# A minibinder against spermidine acetyltransferase

The target is spermidine acetyltransferase from Pontibacillus.

Target sequence: MTSIKLVPVTKSNWLKCVKLNVKEDQKPFIASNLFSIAEYQFFDHMRMRAIYYGKEMIGFAMYGLDEDEGGLWIYRFMIDENYQDRGLGRESFQCVMDDVKDWARRLNKQHVTISYAPENDRGKAFYQQLGFETTGDVIEGEEVARYPLFRN

Starting binder sequence: RDADFRLDSADSDDEETRGDIATMARLLLRELKGGDAPNRLLLRNKKFADFRSKNFAKGDIDAALIRLLARRNDNFRRAFLDAAADDDDDDV

Co-folded model of the target and the binder:
């Protein structure tokens, strides 16, 4: 069975990450991977991960400690348009959540946080189905949602 | 060993790193000229948050990131300026 794996974004694969694209109608809500990799350069407690399905790079995620709030955030998550609508997004996000849980355990953090544009109906539905709940906060025009990592 | 990609590593002056900087500079210039930049920075850094608030209405998010990179990294600044100059002299 082909599995999902997270791989560090390195000198050898960052350009391949840059070539991944979401669907055209998603682009207003999701930064390019080029932009995200450039943003990463300003942060020390951040992870970038390429998402592989078998030998194929299918996606990208970026997550880490928010310097202002101090909690763990998932800032970027995308699956290439050619790999969407196959259940791979959910499997990939679970791999990210597993890595976040390991990191949160070491830092004694209980939640992970995301935000999304209110107009991003697909993203909102995706995160809600995964168990994220809105906090009622809005930051820079985006709705904020949280997932409790260790409730059971 | 398989550390996440960094432009400002301890070995940032080697040829491979300068090549990566030049490549990133050329790609960011193309993204800026393409006009499909995101409407906002998604990272919650105070530097970016203040900058976004002041400049969001202008749609200049890629330009803001490029300016921050150029301020932080002289090799990036030079590579970006070289890429912009080459683009004006498109002789191919």
């Amino acid at each position: 069975m082909t599995s999902i794996k997270l791989v560090p974004v390195t000198k050898s694969n960052w350009l391949k990450c840059v070539k991944l694209n979401v669907k055209e109608d998603q682009k207003p809500f999701i930064a390019s991977n080029l932009f995200s990799i450039a943003e990463y350069q300003f942060f020390d407690h951040m992870r970038m991960r390429a998402i592989y399905y078998g030998k194929e790079m299918i996606g990208f995620a970026m997550y880490g400690l928010d310097e202002d709030e101090g909690g763990l955030w998932i800032y970027r998550f995308m699956i290439d348009e050619n790999y969407q609508d196959r259940g791979l997004g959910r499997e990939s996000f679970q791999c990210v959540m597993d890595d976040v849980k390991d990191w949160a355990r070491r830092l004694n953090k209980q939640h992970v946080t995301i935000s999304y544009a209110p107009e991003n109906d697909r993203g909102k539905a995706f995160y809600q189905q995964l168990g994220f709940e809105t906090t009622g906060d809005v930051i820079e025009g985006e709705e904020v949602a949280r997932y409790p990592l260790f409730r059971n | 060993r398989d550390a996440d990609f960094r432009l400002d590593s301890a070995d940032s002056d080697d040829e491979e790193t300068r090549g990566d900087i030049a490549t990133m500079a050329r790609l960011l210039l193309r993204e800026l000229k393409g006009g499909d930049a995101p409407n906002r920075l998604l990272l919650r850094n105070k530097k970016f948050a203040d900058f976004r608030s002041k400049n969001f209405a202008k749609g200049d998010i890629d330009a803001a990131l490029i300016r921050l990179l150029a301020r932080r990294n002289d090799n990036f600044r030079r590579a970006f300026l070289d890429a912009a100059a080459d683009d004006d002299d498109d002789d191919v």

All structures and binding outcomes here are computed, not measured.

## Step 1: Ala3→Phe and Glu16→Phe

For binding to the target, the binder swaps Ala3→Phe and Glu16→Phe are predicted to be strongly detrimental. Originally, loop residue Ala3 grazes target Val9 and Thr10, while Glu16 in helix 1 grazes target Lys11. The variant cannot be placed reliably, so its contacts offer no explanation. The starting design remains the parent.

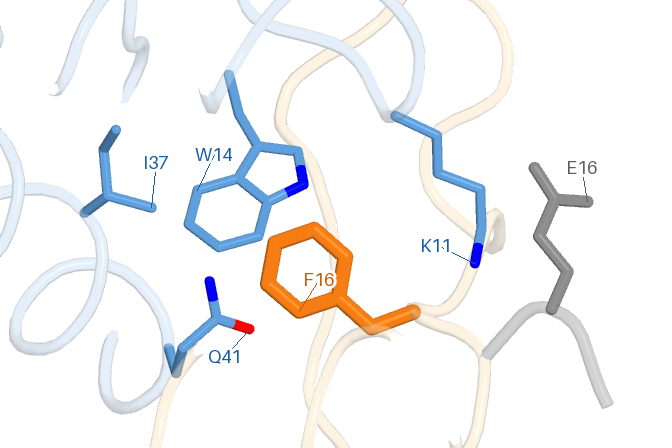
Glu16→Phe laid onto the parent's pose, with the old side chain gray, the new one orange, and target Lys11, Trp14, Ile37 and Gln41 blue. The close-ups each come from a single predicted structure, whose polar contacts are dashed; a bond that most other predictions lack is treated as absent in the text.

## Step 2: Arg52→Tyr and Leu69→Gln

Arg52→Tyr with Leu69→Gln is a predicted regression from the parent. In helix 3, Tyr52 trades a marginal contact with target Glu140 for packing against target Phe35. In helix 4, polar Gln69 gives up leucine's hydrophobic contact with target Phe42. That loss may matter, but the whole pose also shifts.

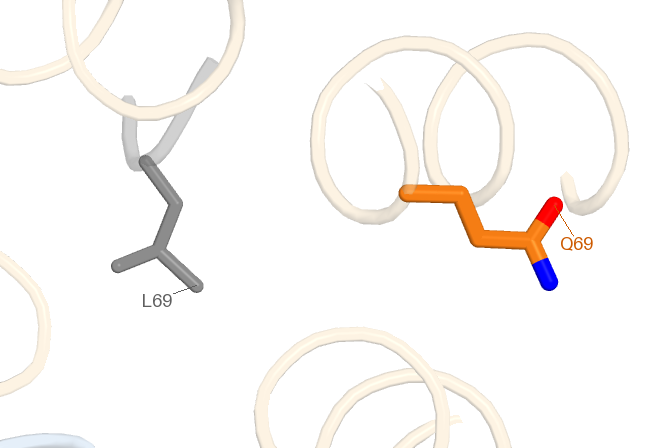
Leu69→Gln, with the old binder laid onto the new pose and no target residue near enough to draw.

## Step 3: Asp4→Glu and Arg40→Glu

With Asp4→Glu and Arg40→Glu, the binder's predicted hold loosens. Loop residue Glu4 preserves aspartate's contacts with target Tyr40, Met48 and Arg49. Reversing the charge at position 40 in helix 2 removes a salt bridge to target Glu142, the likelier cause.

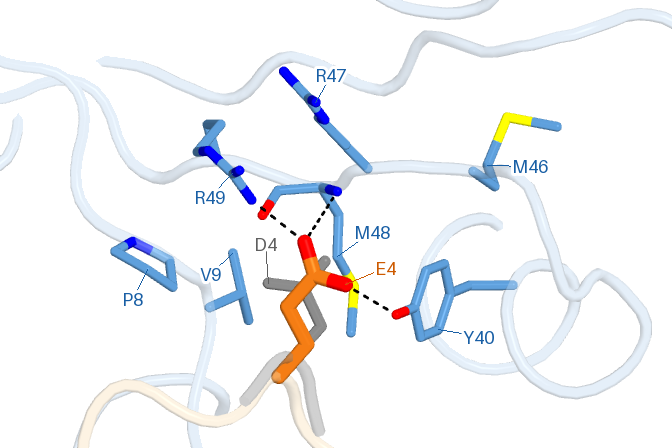
Asp4→Glu beside target Tyr40, Met48 and Arg49.

## Step 4: Leu7→Glu and Asp20→Asn

Following Leu7→Glu and Asp20→Asn, the modelled complex is much less stable. Loop position 7 loses both its packing against target Gln41 and its backbone hydrogen bond to it. In helix 1, Asn20 replaces a salt bridge to target Lys11 with hydrogen bonds to that residue's backbone and to target Trp14, against which it also rests. This step cannot separate the two effects.

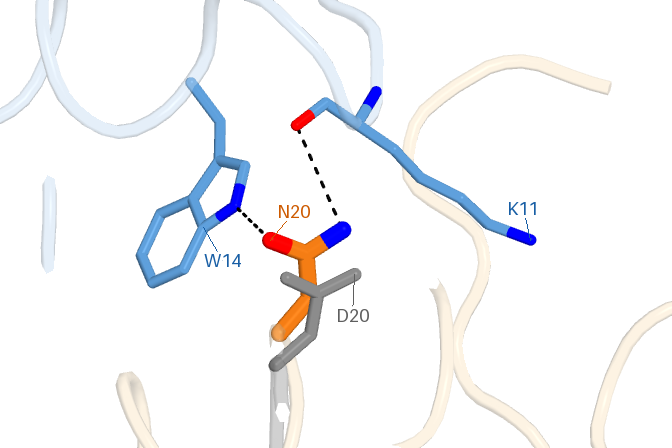
Asp20→Asn beside target Lys11 and Trp14.

## Step 5: Ala3→Asn and Arg40→Asp

Ala3→Asn with Arg40→Asp is detrimental to predicted binding. Binder Asn3, like alanine, only brushes target Val9 and Thr10, while binder Asp40 loses the salt bridge to target Glu142. Both acidic replacements of Arg40 accompany a setback, suggesting that negative charge suits this region poorly.

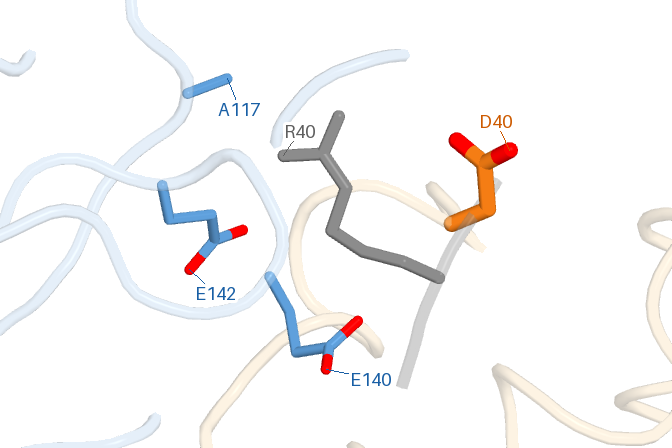
Arg40→Asp with target Ala117, Glu140 and Glu142.

## Step 6: Asn45→Tyr and Leu68→Ile

Asn45→Tyr with Leu68→Ile brings essentially no predicted change from the parent. Binder loop position 45 extends its reach from target Phe43 to Met46, Glu67 and Tyr75 as well, and Ile68 in helix 4 still meets target Phe42. Losses elsewhere, including binder Lys46's contacts with target Asp68, may offset the added packing. Neither swap is kept.

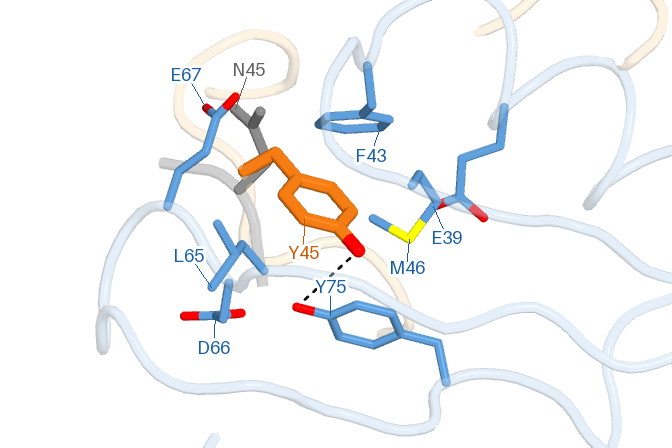
Asn45→Tyr among target Phe43, Met46, Glu67 and Tyr75.

## Step 7: Leu28→Ile and Leu42→Ile

With Leu28→Ile and Leu42→Ile, the computed hold on the target weakens. Position 28 in helix 1 stays against target Leu34. In helix 2, Ile42 nestles against target Glu39, Phe43, Met62 and Tyr75, whereas leucine made little contact. However, binder Asn45 and Phe48 lose target Phe43, so the new packing may come at its neighbors' expense.

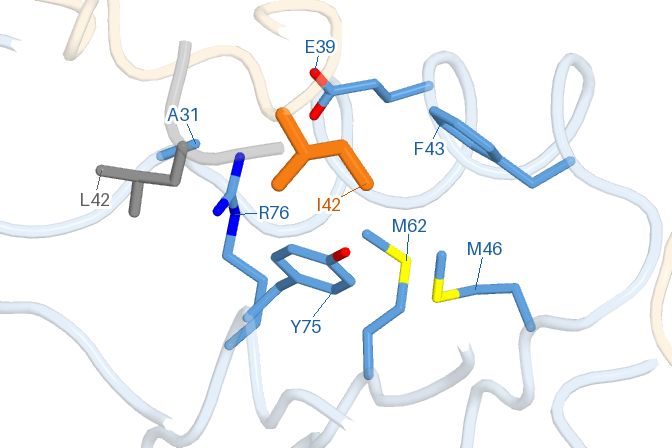
Leu42→Ile among target Glu39, Phe43, Met62 and Tyr75.

## Step 8: Leu27→Ile and Asp62→Glu

After Leu27→Ile and Asp62→Glu, the complex is predicted to be far less stable. In the parent, Leu27 in helix 1 lies against target Trp14 and Leu34, and Asp62 in helix 4 against target Phe35. No dependable pose emerges for the variant, so the cause is unclear, though isoleucine's branching near the backbone may fit this helix poorly.

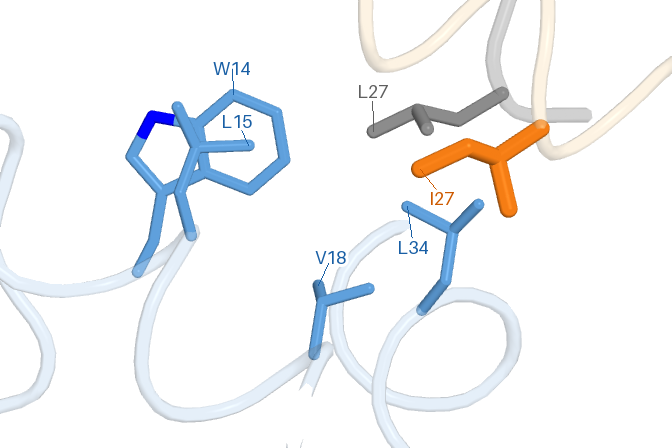
Leu27→Ile with target Trp14, Leu15, Val18 and Leu34.

## Step 9: Leu41→Ala and Leu43→Phe

For predicted binding, Leu41→Ala with Leu43→Phe is about neutral. Both sit in helix 2. Binder position 41 switches from target Glu39 to Phe35, while binder position 43, previously without a lasting contact, only skims target Glu39. The parent stays.

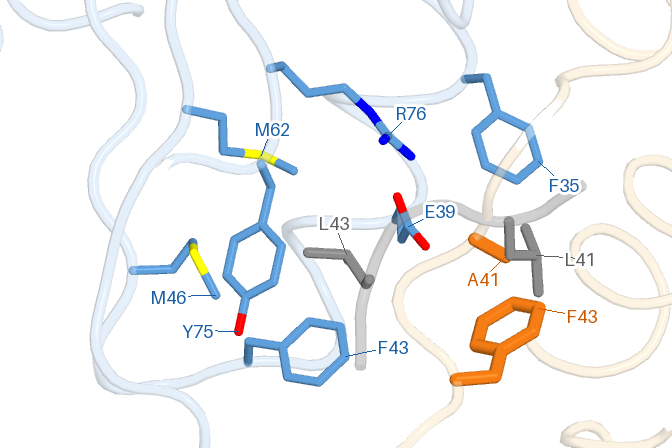
Leu41→Ala and Leu43→Phe near target Phe35, Glu39 and Phe43.

## Step 10: Leu28→Tyr and Leu42→Phe

Leu28→Tyr with Leu42→Phe is a large predicted regression. Binder Tyr28 keeps target Leu34, adds a hydrogen bond to its backbone and reaches target Ala38. Binder Phe42, once a marginal leucine, engages target Phe35 and Glu39. These gains do not explain the result; the rings may simply be too bulky.

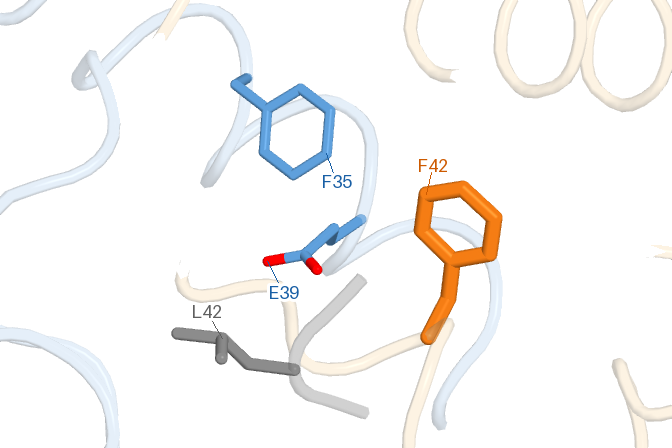
Leu42→Phe near target Phe35 and Glu39, with the old binder laid onto the new pose.

## Step 11: Asp4→Glu and Asp20→Asn

With Asp4→Glu and Asp20→Asn, the binder's predicted hold tightens, and this variant becomes the parent. Binder Glu4 retains hydrogen bonds to target Tyr40 and the Met48 backbone, plus the salt bridge to target Arg49. Binder Asn20 exchanges the salt bridge to target Lys11 for packing and a hydrogen bond with target Trp14; a neutral amide may suit that ring better than a charge.

Neither swap is tested alone, so they share the credit. Their success together points to Arg40→Glu and Leu7→Glu as the likely liabilities in steps 3 and 4.

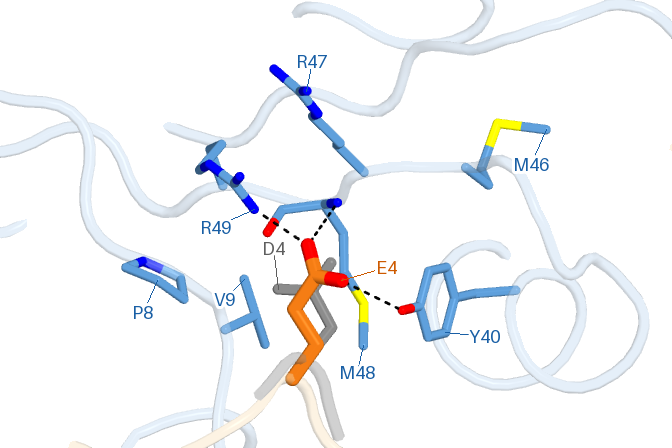
Asp4→Glu with target Pro8, Tyr40, Met48 and Arg49.

## Step 12: Asp14→Ile and Asn20→Phe

Following Asp14→Ile and Asn20→Phe, the modelled complex is less stable than the new parent's. Binder loop position 14 loses only a faint contact with target Lys11. Binder Phe20 leans on that lysine but abandons asparagine's hydrogen bond and packing with target Trp14, plausibly the greater cost.

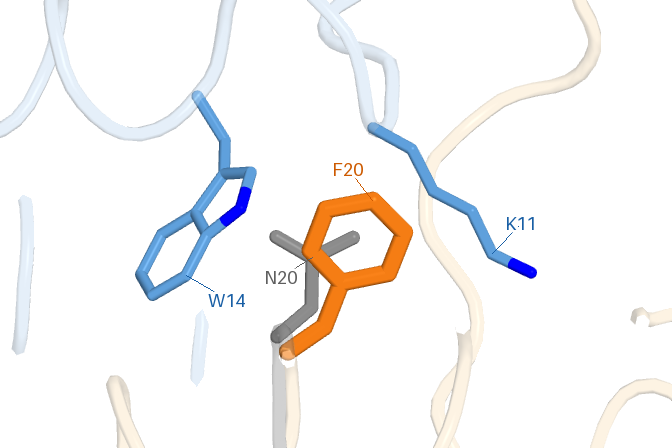
Asn20→Phe beside target Lys11 and Trp14.

## Step 13: Glu4→Ile and Pro38→Asp

Glu4→Ile with Pro38→Asp is computed to be detrimental to binding. Binder Ile4 touches target Pro8 and Tyr40, but its hydrocarbon side chain cannot supply glutamate's hydrogen bonds or the salt bridge to target Arg49. This probably hurts, although replacing Pro38, which only grazes target Lys27 in this parent, could also loosen its loop.

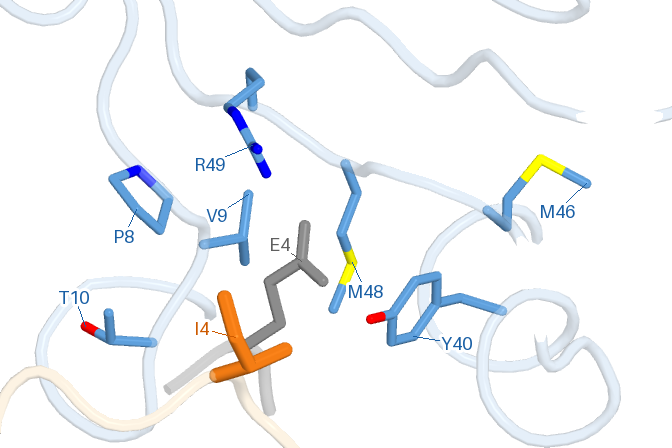
Glu4→Ile among target Pro8, Tyr40, Met48 and Arg49.

## Step 14: Phe51→Ile and Asn55→Leu

Phe51→Ile with Asn55→Leu gives no appreciable predicted change, and the parent stays. Neither helix 3 position makes a lasting target contact before or after, which fits the outcome.

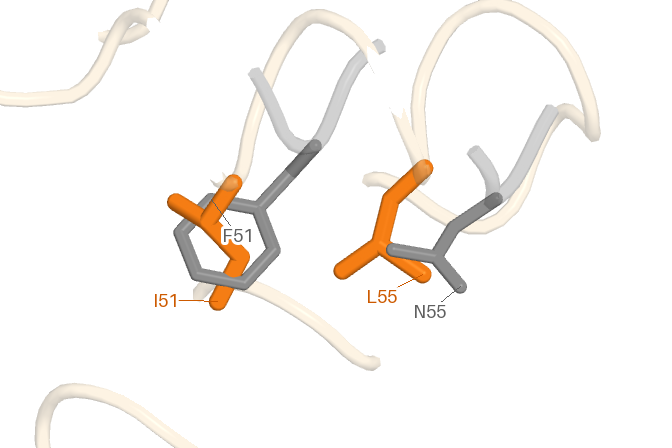
Phe51→Ile and Asn55→Leu, with no target residue near enough to draw.

## Step 15: Leu7→Phe and Leu68→Met

With Leu7→Phe and Leu68→Met, the expected hold is about unchanged, and neither swap is kept. Binder Met68 preserves the contact with target Phe42. Binder Phe7 keeps leucine's packing and backbone hydrogen bond with target Gln41. Glutamate lost both, suggesting that a hydrophobic side chain helps seat this loop.

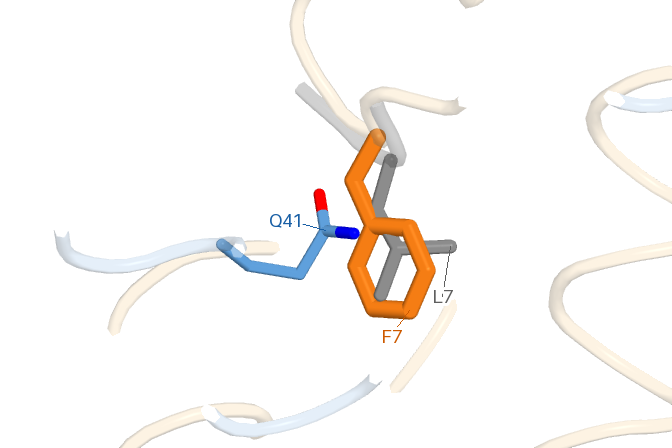
Leu7→Phe beside target Gln41.

## Step 16: Asp2→Glu and Asp62→Met

Following Asp2→Glu and Asp62→Met, the complex is predicted to be more stable, and both swaps are kept. Where loop residue Asp2 only brushed target Pro8 and Thr10, the longer Glu2 hydrogen-bonds to target Thr10 and Ser12. Binder position 62 still meets target Phe35, now with a nonpolar side chain that probably suits the ring better. Either swap, or both, may supply the gain.

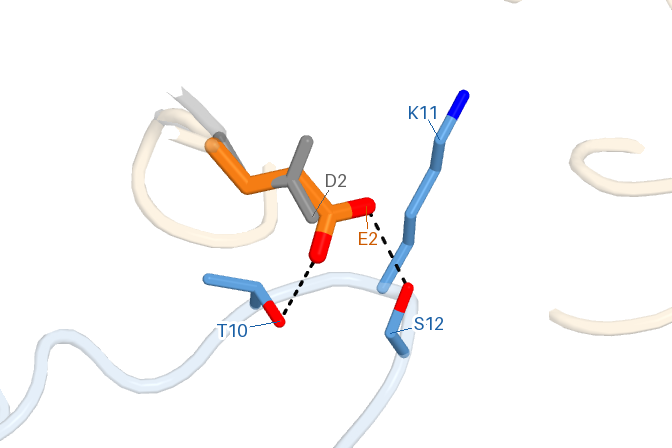
Asp2→Glu beside target Thr10, Lys11 and Ser12.

## The resulting design and its lessons

The best design overall carries Asp2→Glu, Asp4→Glu, Asp20→Asn and Asp62→Met, and its interface is predicted with confidence.

Final binder sequence: REAEFRLDSADSDDEETRGNIATMARLLLRELKGGDAPNRLLLRNKKFADFRSKNFAKGDIMAALIRLLARRNDNFRRAFLDAAADDDDDDV

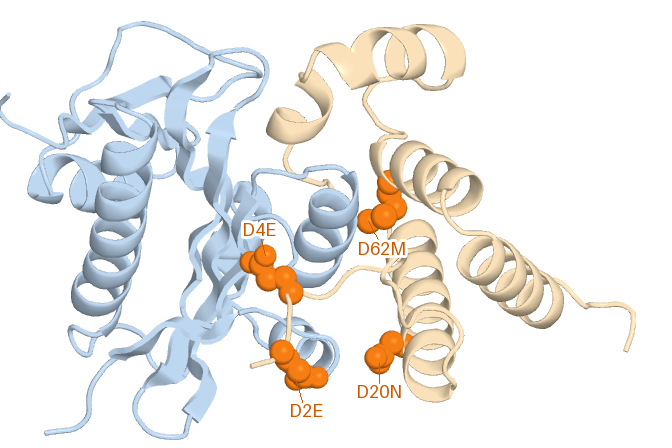
The final complex, with the target pale blue, the binder pale orange and side chains that differ from the start as orange spheres.

Because every swap came paired, preferences at single positions are inferences. In the binder's opening loop, the predictions favor glutamate at position 2 to reach target Thr10 and Ser12, and an acid at 4 for target Tyr40 and Arg49. Binder Phe5 and Arg6, never varied, add hydrogen bonds to the target's backbone, while leucine or phenylalanine at 7 sits against target Gln41.

In helix 1, they favor asparagine at 20 beside target Trp14, and the original leucines at 27 and 28 against target Leu34. Helix 4 covers target Phe35 and Phe42 with hydrophobic side chains at 61, 62, 65, 68 and 69; position 68 appears to accept leucine, isoleucine or methionine.

The predictions argue against acids at binder positions 7 and 40, nonpolar replacements at 4 and 20, and a polar one at 69. They strongly disfavor paired aromatics at 3 and 16 or at 28 and 42, and even the conservative pairing of Ile27 with Glu62. Overall, they favor well-matched polar contacts beside a preserved hydrophobic face over added bulk.